The target is a transposase from Bacteroidota.

Target sequence: MKNLHDTLIEITKLTTRIETNYPELYLYLDETPMTIPANNHPDIGIKAMKDYLETLKQLLKHHIETYKNKG

Starting nanobody, numbered sequentially along its chain: QVQLQESGGGLVQAGGSLRLSCAASGTDFRINGMGWYRQAPGKEREFVAAIINGVLPIYADSVKGRFTISRDNAKNTVYLQMNSLKPEDTAVYYCAVIIIDLETNTLSEYWGQGTQVTVSS

This is the structural model for those sequences.
């Protein structure tokens, strides 16, 4: 239970930072919302949320690296 | 400071419905994420449902198809519509909200006091 809640907090924190600091990336997420498989697969809720969190981190990292030379 | 007020609990017959509400009040905060949890006597608190911007709502397997989480941003209120209630849904239901303080860039987690839901057979 606590591990799932902590993952929800991390996802929320990251999406909020993206919305605030990288609105162009947030617009992409809002237009193409990622489906967490837990809604379709009953036994993988925590794993699906952790996978989504990692995907979001990688999207942000890639976005920053793409623009870091000309911020 | 943010205060959470839960409401909508009560006693209901199996097969019935209840709608829980969690209203946030306080100063200029925005609810960034929210969830519902429940705790039956003698058991650990368990996840029920969550809603996060940019993500489809998430439900525990035991409630999927019967419960619906939603939010009304204008009222700073989150709802849990509970249909087809079963005796095993009997628990104290807690609202949890995540608020990002934009001025300090800190994350705060708030919990309601809980509302009792009792489903009789």
């Amino acid at each position: 239970m606590k591990n799932l809640h902590d993952t929800l907090i991390e996802i929320t924190k990251l999406t909020t930072r993206i919305e605030t600091n990288y609105p162009e990336l947030y617009l992409y997420l809002d237009e193409t919302p990622m489906t967490i498989p837990a809604n379709n697969h009953p036994d993988i809720g925590i794993k699906a949320m952790k996978d989504y969190l990692e995907t979001l981190k990688q999207l942000l990292k890639h976005h920053i690296e793409t623009y870091k030379n000309k911020g | 400071q943010v205060q959470l007020q839960e409401s909508g609990g009560g006693l209901v017959q199996a097969g019935g419905s209840l709608r829980l509400s969690c209203a946030a009040s306080g100063t200029d905060f925005r609810i960034n994420g929210m969830g519902w949890y429940r705790q039956a006597p003698g058991k650990e608190r368990e996840f029920v449902a969550a809603i996060i911007n940019g993500v489809l709502p998430i439900y525990a397997d035991s409630v999927k198809g019967r419960f619906t989480i939603s939010r009304d941003n204008a009222k700073n209120t989150v709802y849990l519509q509970m249909n087809s209630l079963k005796p095993e849904d009997t628990a104290v239901y807690y609202c949890a909200v995540i608020i990002i303080d934009l001025e300090t860039n800190t994350l705060s987690e708030y919990w309601g006091q809980g509302t009792q839901v009792t489903v009789s057979s």

All structures and binding outcomes here are computed predictions, not measurements.

## Mutant 1

The binder's I98, in CDR3, rests against I9 and T12 on a target helix. What happens when I98L moves the side chain's branch point?

Predicted binding is about the same, so the starting design stays. The mutant cannot be placed reliably on the target, leaving leucine's contacts unknown.

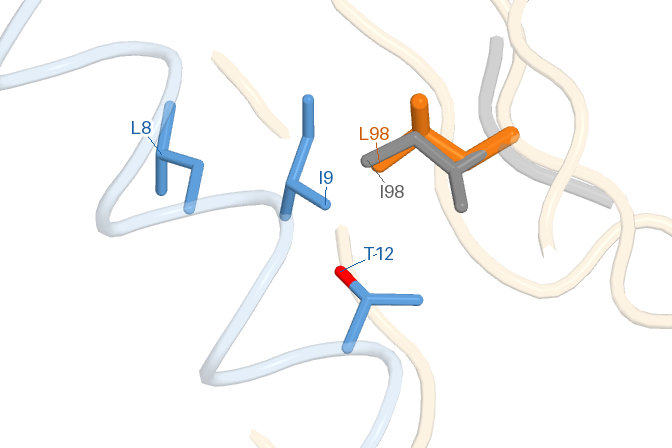
I98L near target L8, I9 and T12, with the old side chain gray, the new one orange and target residues blue. Only one of the repeated predictions is pictured each time, with dashes for its possible hydrogen bonds; a bond that most other predictions lack is treated as absent in the text.

## Mutant 2

In CDR2, I52 touches target L8, I11 and T12, while I98 meets I9 and T12. How does the conservative pair I52L+I98V fare?

It is predicted to bind worse. Its placement is uncertain, but reshaping one side chain and shortening the other may loosen the fit around the helix.

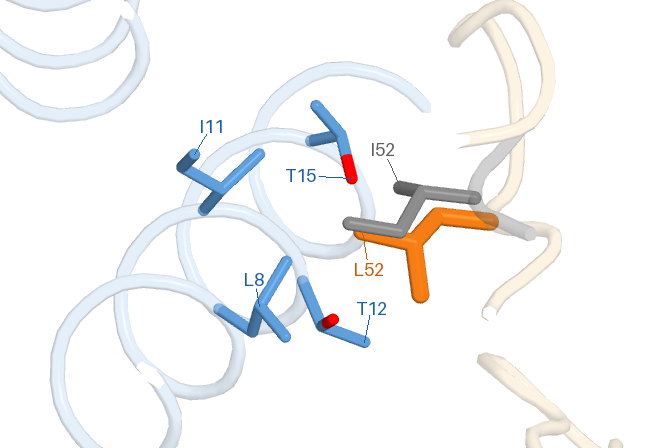
I52L with target L8, I11, T12 and T15.

## Mutant 3

CDR3's E109 lies against target H5 and hydrogen-bonds to it. I98G+E109N shortens this residue and removes the side chain covering target I9 and T12. What follows?

Predicted binding is reduced. No dependable structure emerges, though lost hydrophobic contact, a lost bond to H5, or both could be responsible.

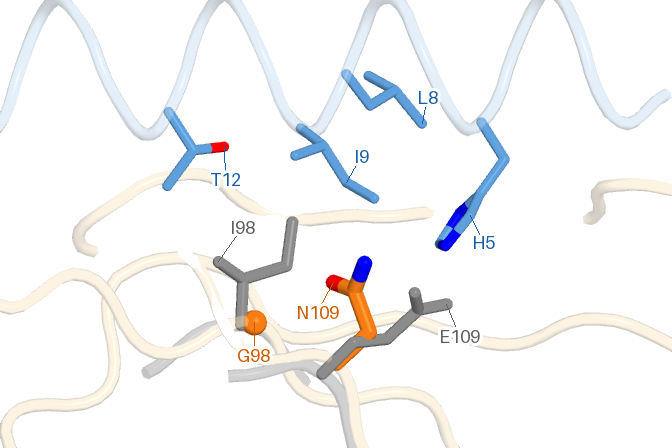
I98G+E109N laid onto the earlier design's pose, with target H5, L8, I9 and T12.

## Mutant 4

A50 in CDR2 touches target L8, and I100 in CDR3 touches target T16. What does leucine at both positions, A50L+I100L, do?

The calculation disfavors it and gives no trustworthy pose. Leucine may crowd the space alanine occupied, or suit position 100 less well.

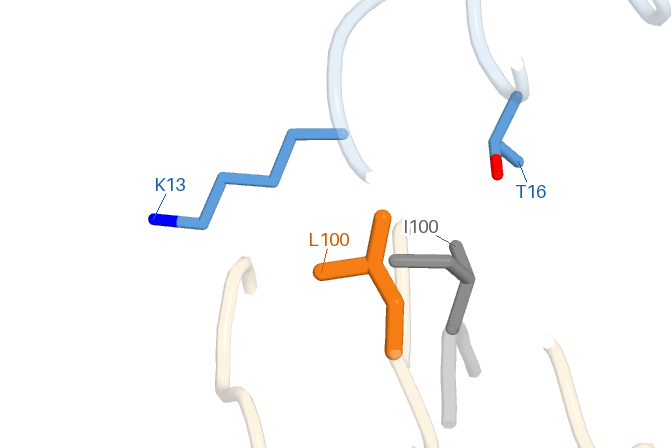
I100L with target K13 and T16.

## Mutant 5

CDR2's G54 only grazes target P33, M34 and Y52. What comes of giving it a side chain with G54V?

Predicted binding is essentially unchanged, and the mutation is not kept. V54 reaches target T15, Y26 and L29, while binder R45 replaces F47 against target M1. The new contacts bring no evident net benefit.

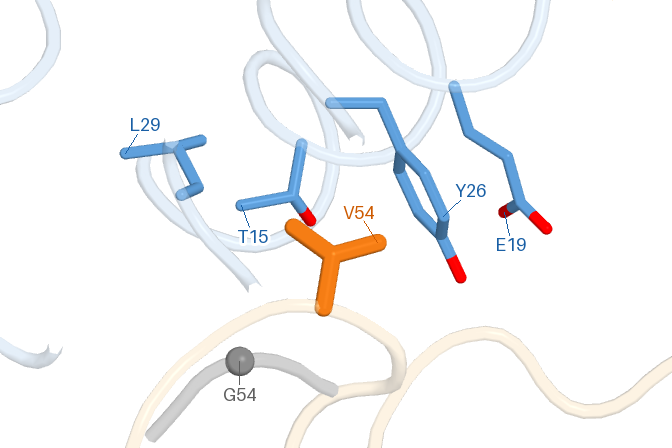
G54V with target T15, E19, Y26 and L29.

## Mutant 6

I58 in CDR2 nestles against target I36 and M49. How does the smaller, more polar threonine of I58T compare?

This mutant is a poorer predicted binder. Its contacts are unresolved, but a hydroxyl plausibly suits those nonpolar neighbors less well than isoleucine's hydrocarbon.

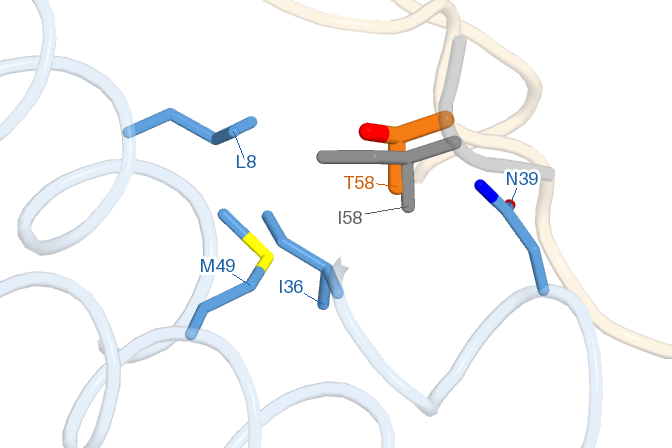
I58T laid onto the earlier design's pose, with target L8, I36, N39 and M49.

## Mutant 7

CDR2's Y59 has no consistent target contact, while CDR3's L107 meets target I9 and K13. What is the effect of Y59E+L107M?

The two designs are about level in silico, so the starting one remains the best design so far. M107 keeps leucine's partners, E59 just brushes target I36, and binder I58 adds target M34. Methionine appears to do much the same job as leucine.

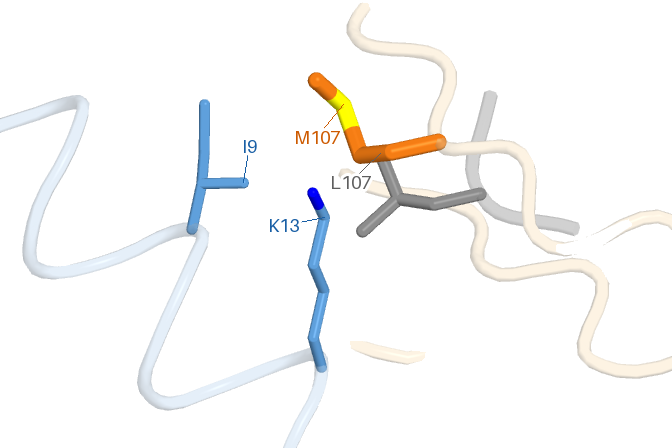
L107M with target I9 and K13.

## Mutant 8

G54D+L107M puts an acid where glycine skims target P33, M34 and Y52, and again replaces the leucine beside target I9 and K13. How does this pair perform?

It is predicted to bind far better and becomes the best design so far. The binder shifts, and D54 forms a backbone hydrogen bond with target Y26, despite lying near the like charge of target E19. M107 retains I9 and K13. In the framework, R45, E46 and F47 gain target M1, N39 and I36, respectively. Meanwhile F47 leaves target M1, V55 leaves Y52, and I58 leaves M49.

The new bond and pose may outweigh the charge repulsion. Mutant 7 hints that G54D matters more, but neither mutation is tested alone.

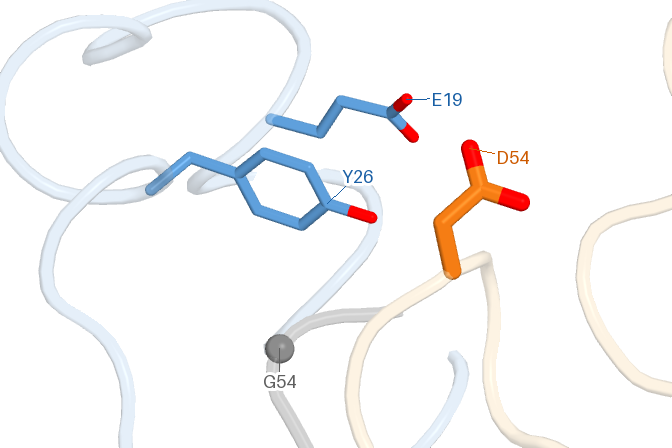
G54D with target E19 and Y26, the old binder laid onto the new pose.

## Mutant 9

CDR2's L56 now lies against target M34 and Y52, and I100 against target K13 and T16. What does L56M+I100L do?

It underperforms in silico. M56 keeps both partners, but L100 loses K13. Binder L102 also parts from target R17, and F47 loses a backbone hydrogen bond with target N39. Both mutants carrying I100L fare worse, which suggests, without isolating the cause, that branching next to the backbone suits this position.

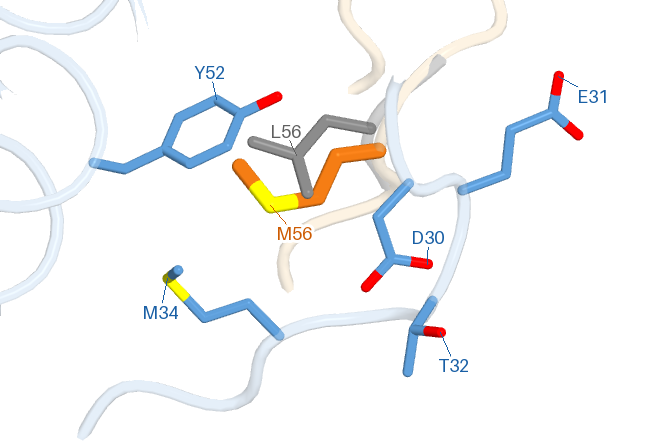
L56M with target D30, E31, T32, M34 and Y52.

## Mutant 10

I52 now touches target I11, T12 and T15, and L56 touches M34 and Y52. What if I52N+L56F makes the first polar and the second aromatic?

Predicted binding falls sharply, and the complex cannot be modelled with confidence. Asparagine may be a poor partner for the helix's nonpolar surface, and the ring may add a cost of its own.

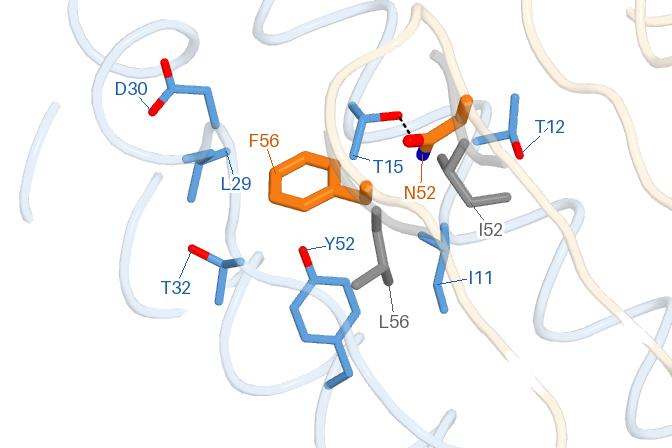
I52N+L56F with target I11, T12, T15, L29, D30, T32 and Y52.

## Mutant 11

G33 in CDR1 makes only glancing contact with target T12. How does G33T change things?

Predicted binding is improved, and G33T is carried forward with G54D+L107M. T33 touches target L8 and T12 and hydrogen-bonds to T12. Binder I52 and I98 gain target L8, and I100 gains T12, although I52 loses T12 and F47 gives up L8 and its backbone bond with N39. Threonine probably suits this mixed surface by offering a methyl group for packing and a hydroxyl for bonding.

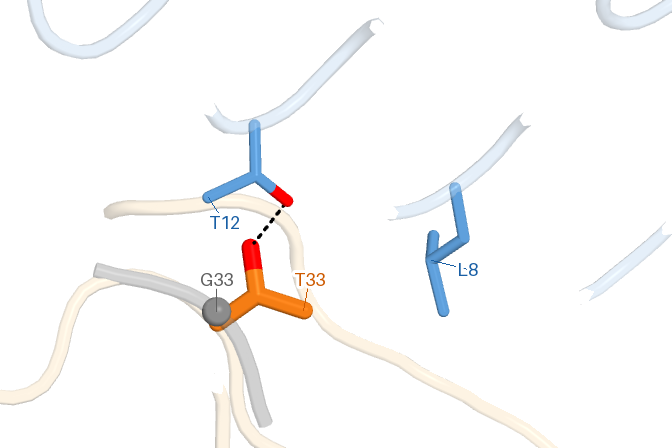
G33T with target L8 and T12.

## Mutant 12

T33 engages target L8 and T12, while in CDR2, V55 meets target Y26 and L29, and I58 meets M34 and I36. What results from T33M+V55I+I58T?

The mutant is a much poorer predicted binder. M33 scarcely contacts T12 and lacks the hydrogen bond, I55 adds target D30, and T58 trades M34 for M49. A few contacts with the target helix appear, but binder E46 and F47 lose target N39, I36 and A38. Losing T33's fit and repeating the disfavored I58T are plausible causes, while V55I's share is unknown.

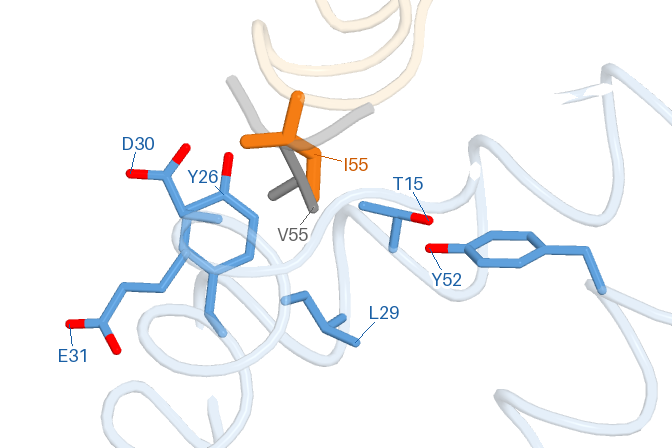
V55I with target T15, Y26, L29, D30, E31 and Y52.

## Mutant 13

CDR2's N53 hydrogen-bonds to target T15 and T16. In CDR3, I100 touches target T12, K13 and T16, and N105 has no regular partner. How does N53V+I100V+N105D compare?

The calculation shows no clear preference, so the best design so far stands. V53 lies against target T15 and Y26, and D105 forms salt bridges with target K13 and R17. However, N53's hydrogen bonds are gone, V100 loses T12, and M107 loses K13. Gains and losses may cancel.

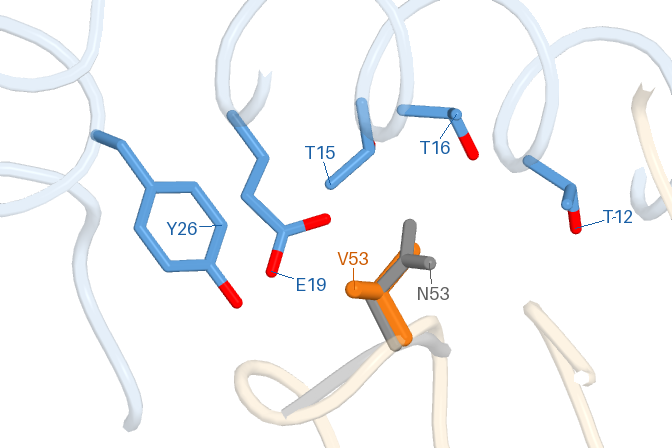
N53V with target T12, T15, T16, E19 and Y26.

## Mutant 14

N53V+I58V replaces the asparagine bonded to target T15 and T16 and trims the isoleucine touching target M34 and I36. What happens?

The pair is predicted to bind worse. V53 contacts target T12 and T15 and makes a backbone hydrogen bond with Y26. V58 keeps only I36, and binder E46 and F47 again lose N39, I36 and A38. Together with the I58T results, this suggests that position 58 needs isoleucine's bulk.

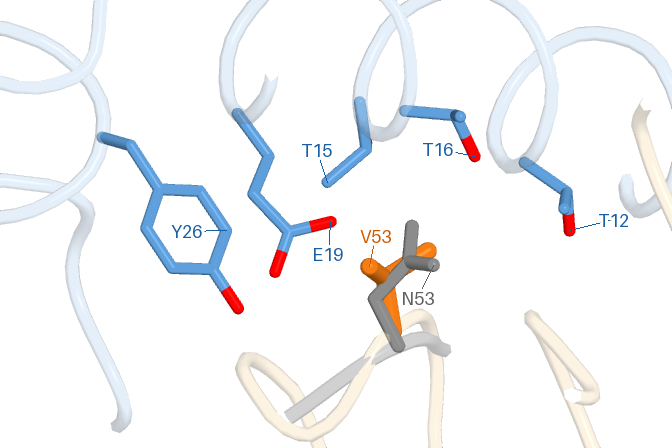
N53V beside target T12, T15, T16, E19 and Y26.

## Mutant 15

N53 bonds to target T15 and T16, L56 covers M34 and Y52, and I98 meets L8, I9 and T12. What does N53D+L56N+I98V do?

The calculation strongly disfavors it, and no reliable pose is found. Possible causes include another negative charge near target E19, a polar residue on a hydrophobic patch, and less bulk against the helix.

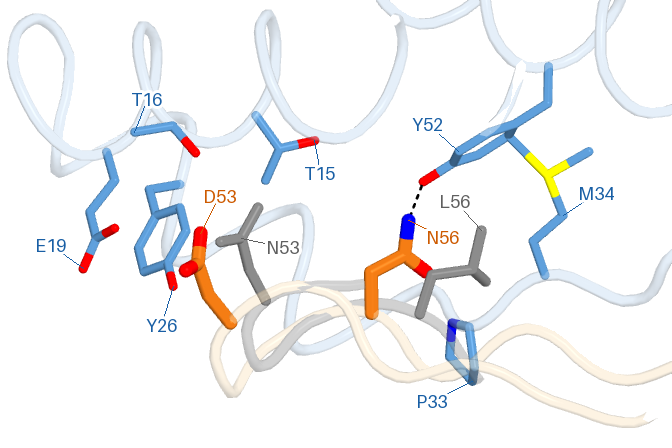
N53D+L56N with target T15, T16, E19, Y26, P33, M34 and Y52.

## Mutant 16

L56 sits against target M34 and Y52. How does L56F fare on its own?

Predicted binding is reduced. F56 keeps both partners, and framework K64 even gains a hydrogen bond to target T35, so the contacts do not explain the result. The rigid ring may simply fit less comfortably.

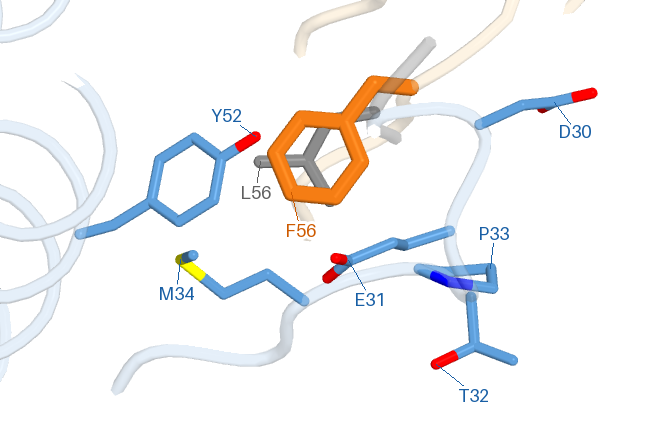
L56F with target D30, E31, T32, P33, M34 and Y52.

## Mutant 17

CDR1's N32 touches target T12 and hydrogen-bonds to T16, N53 bonds to T15 and T16, and N105 lacks a steady partner. What is the effect of N32D+N53V+N105D?

It outperforms the best design so far in silico and replaces it. D32 keeps the bond to T16 and now rests against that residue, while V53 meets target T15 and Y26. D105 finds no lasting contact this time, and binder R45 and M107 lose target M1 and K13, respectively.

Mutant 13 shares N53V+N105D, so the difference may come from adding N32D, keeping I100, or both. The contacts single out no one cause.

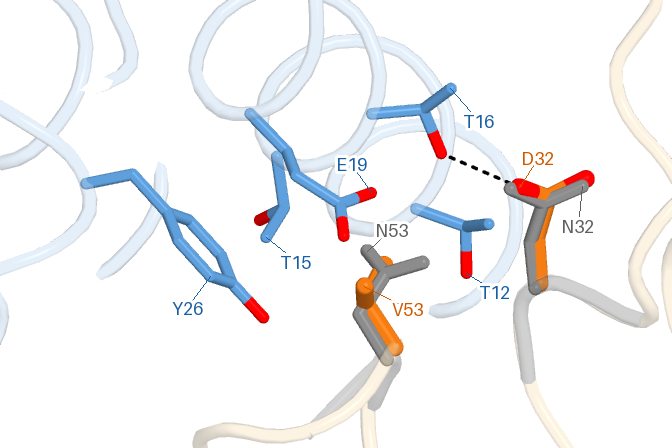
N32D+N53V with target T12, T15, T16, E19 and Y26.

## The resulting design

The best design overall carries N32D+G33T+N53V+G54D+N105D+L107M. It is predicted to bind far better than the starting nanobody, with moderate confidence in the modelled interface.

Final sequence: QVQLQESGGGLVQAGGSLRLSCAASGTDFRIDTMGWYRQAPGKEREFVAAIIVDVLPIYADSVKGRFTISRDNAKNTVYLQMNSLKPEDTAVYYCAVIIIDLETDTMSEYWGQGTQVTVSS

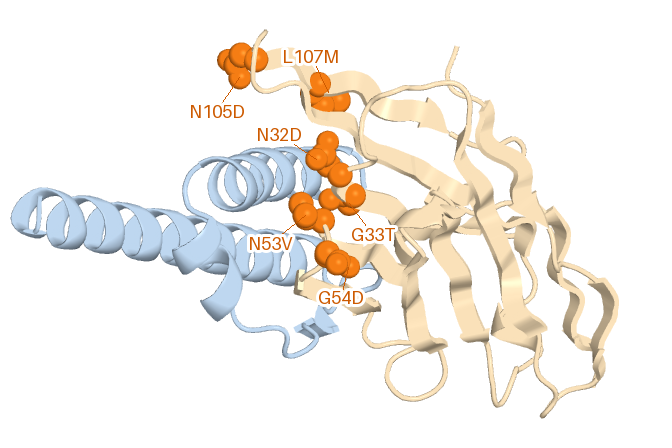
The final complex, with the target pale blue, the binder pale orange and side chains that differ from the start as orange spheres.

## What this target wants

Along the target helix from H5 to T20, the predictions favor aliphatic side chains with polar partners among them. Binder A50, I52, I98, I100, L102 and M107 supply the nonpolar surface. T33, the only mutation to improve predicted binding alone, touches target L8 and bonds to T12. D32 bonds to target T16, Y37 and E109 bond to H5, and R30 forms a salt bridge with E19.

Around target Y26, L29, M34, I36 and Y52, the favored design places hydrophobic CDR2 residues: V53, V55, L56 and I58. Binder P57, Y59 and D61 pair backbone to backbone with the target's M34–I36 strand, with framework E46 and F47 alongside. Aspartate at binder position 54 accompanies the largest predicted gain, so a nearby like charge need not rule out a mutation.

The predictions argue against shrinking binder I58 or putting phenylalanine at 56. With less certainty, because these mutations come in combinations, they also disfavor polar residues at 52 and 56, leucine at 50 or 100, methionine at 33, and smaller residues at 98.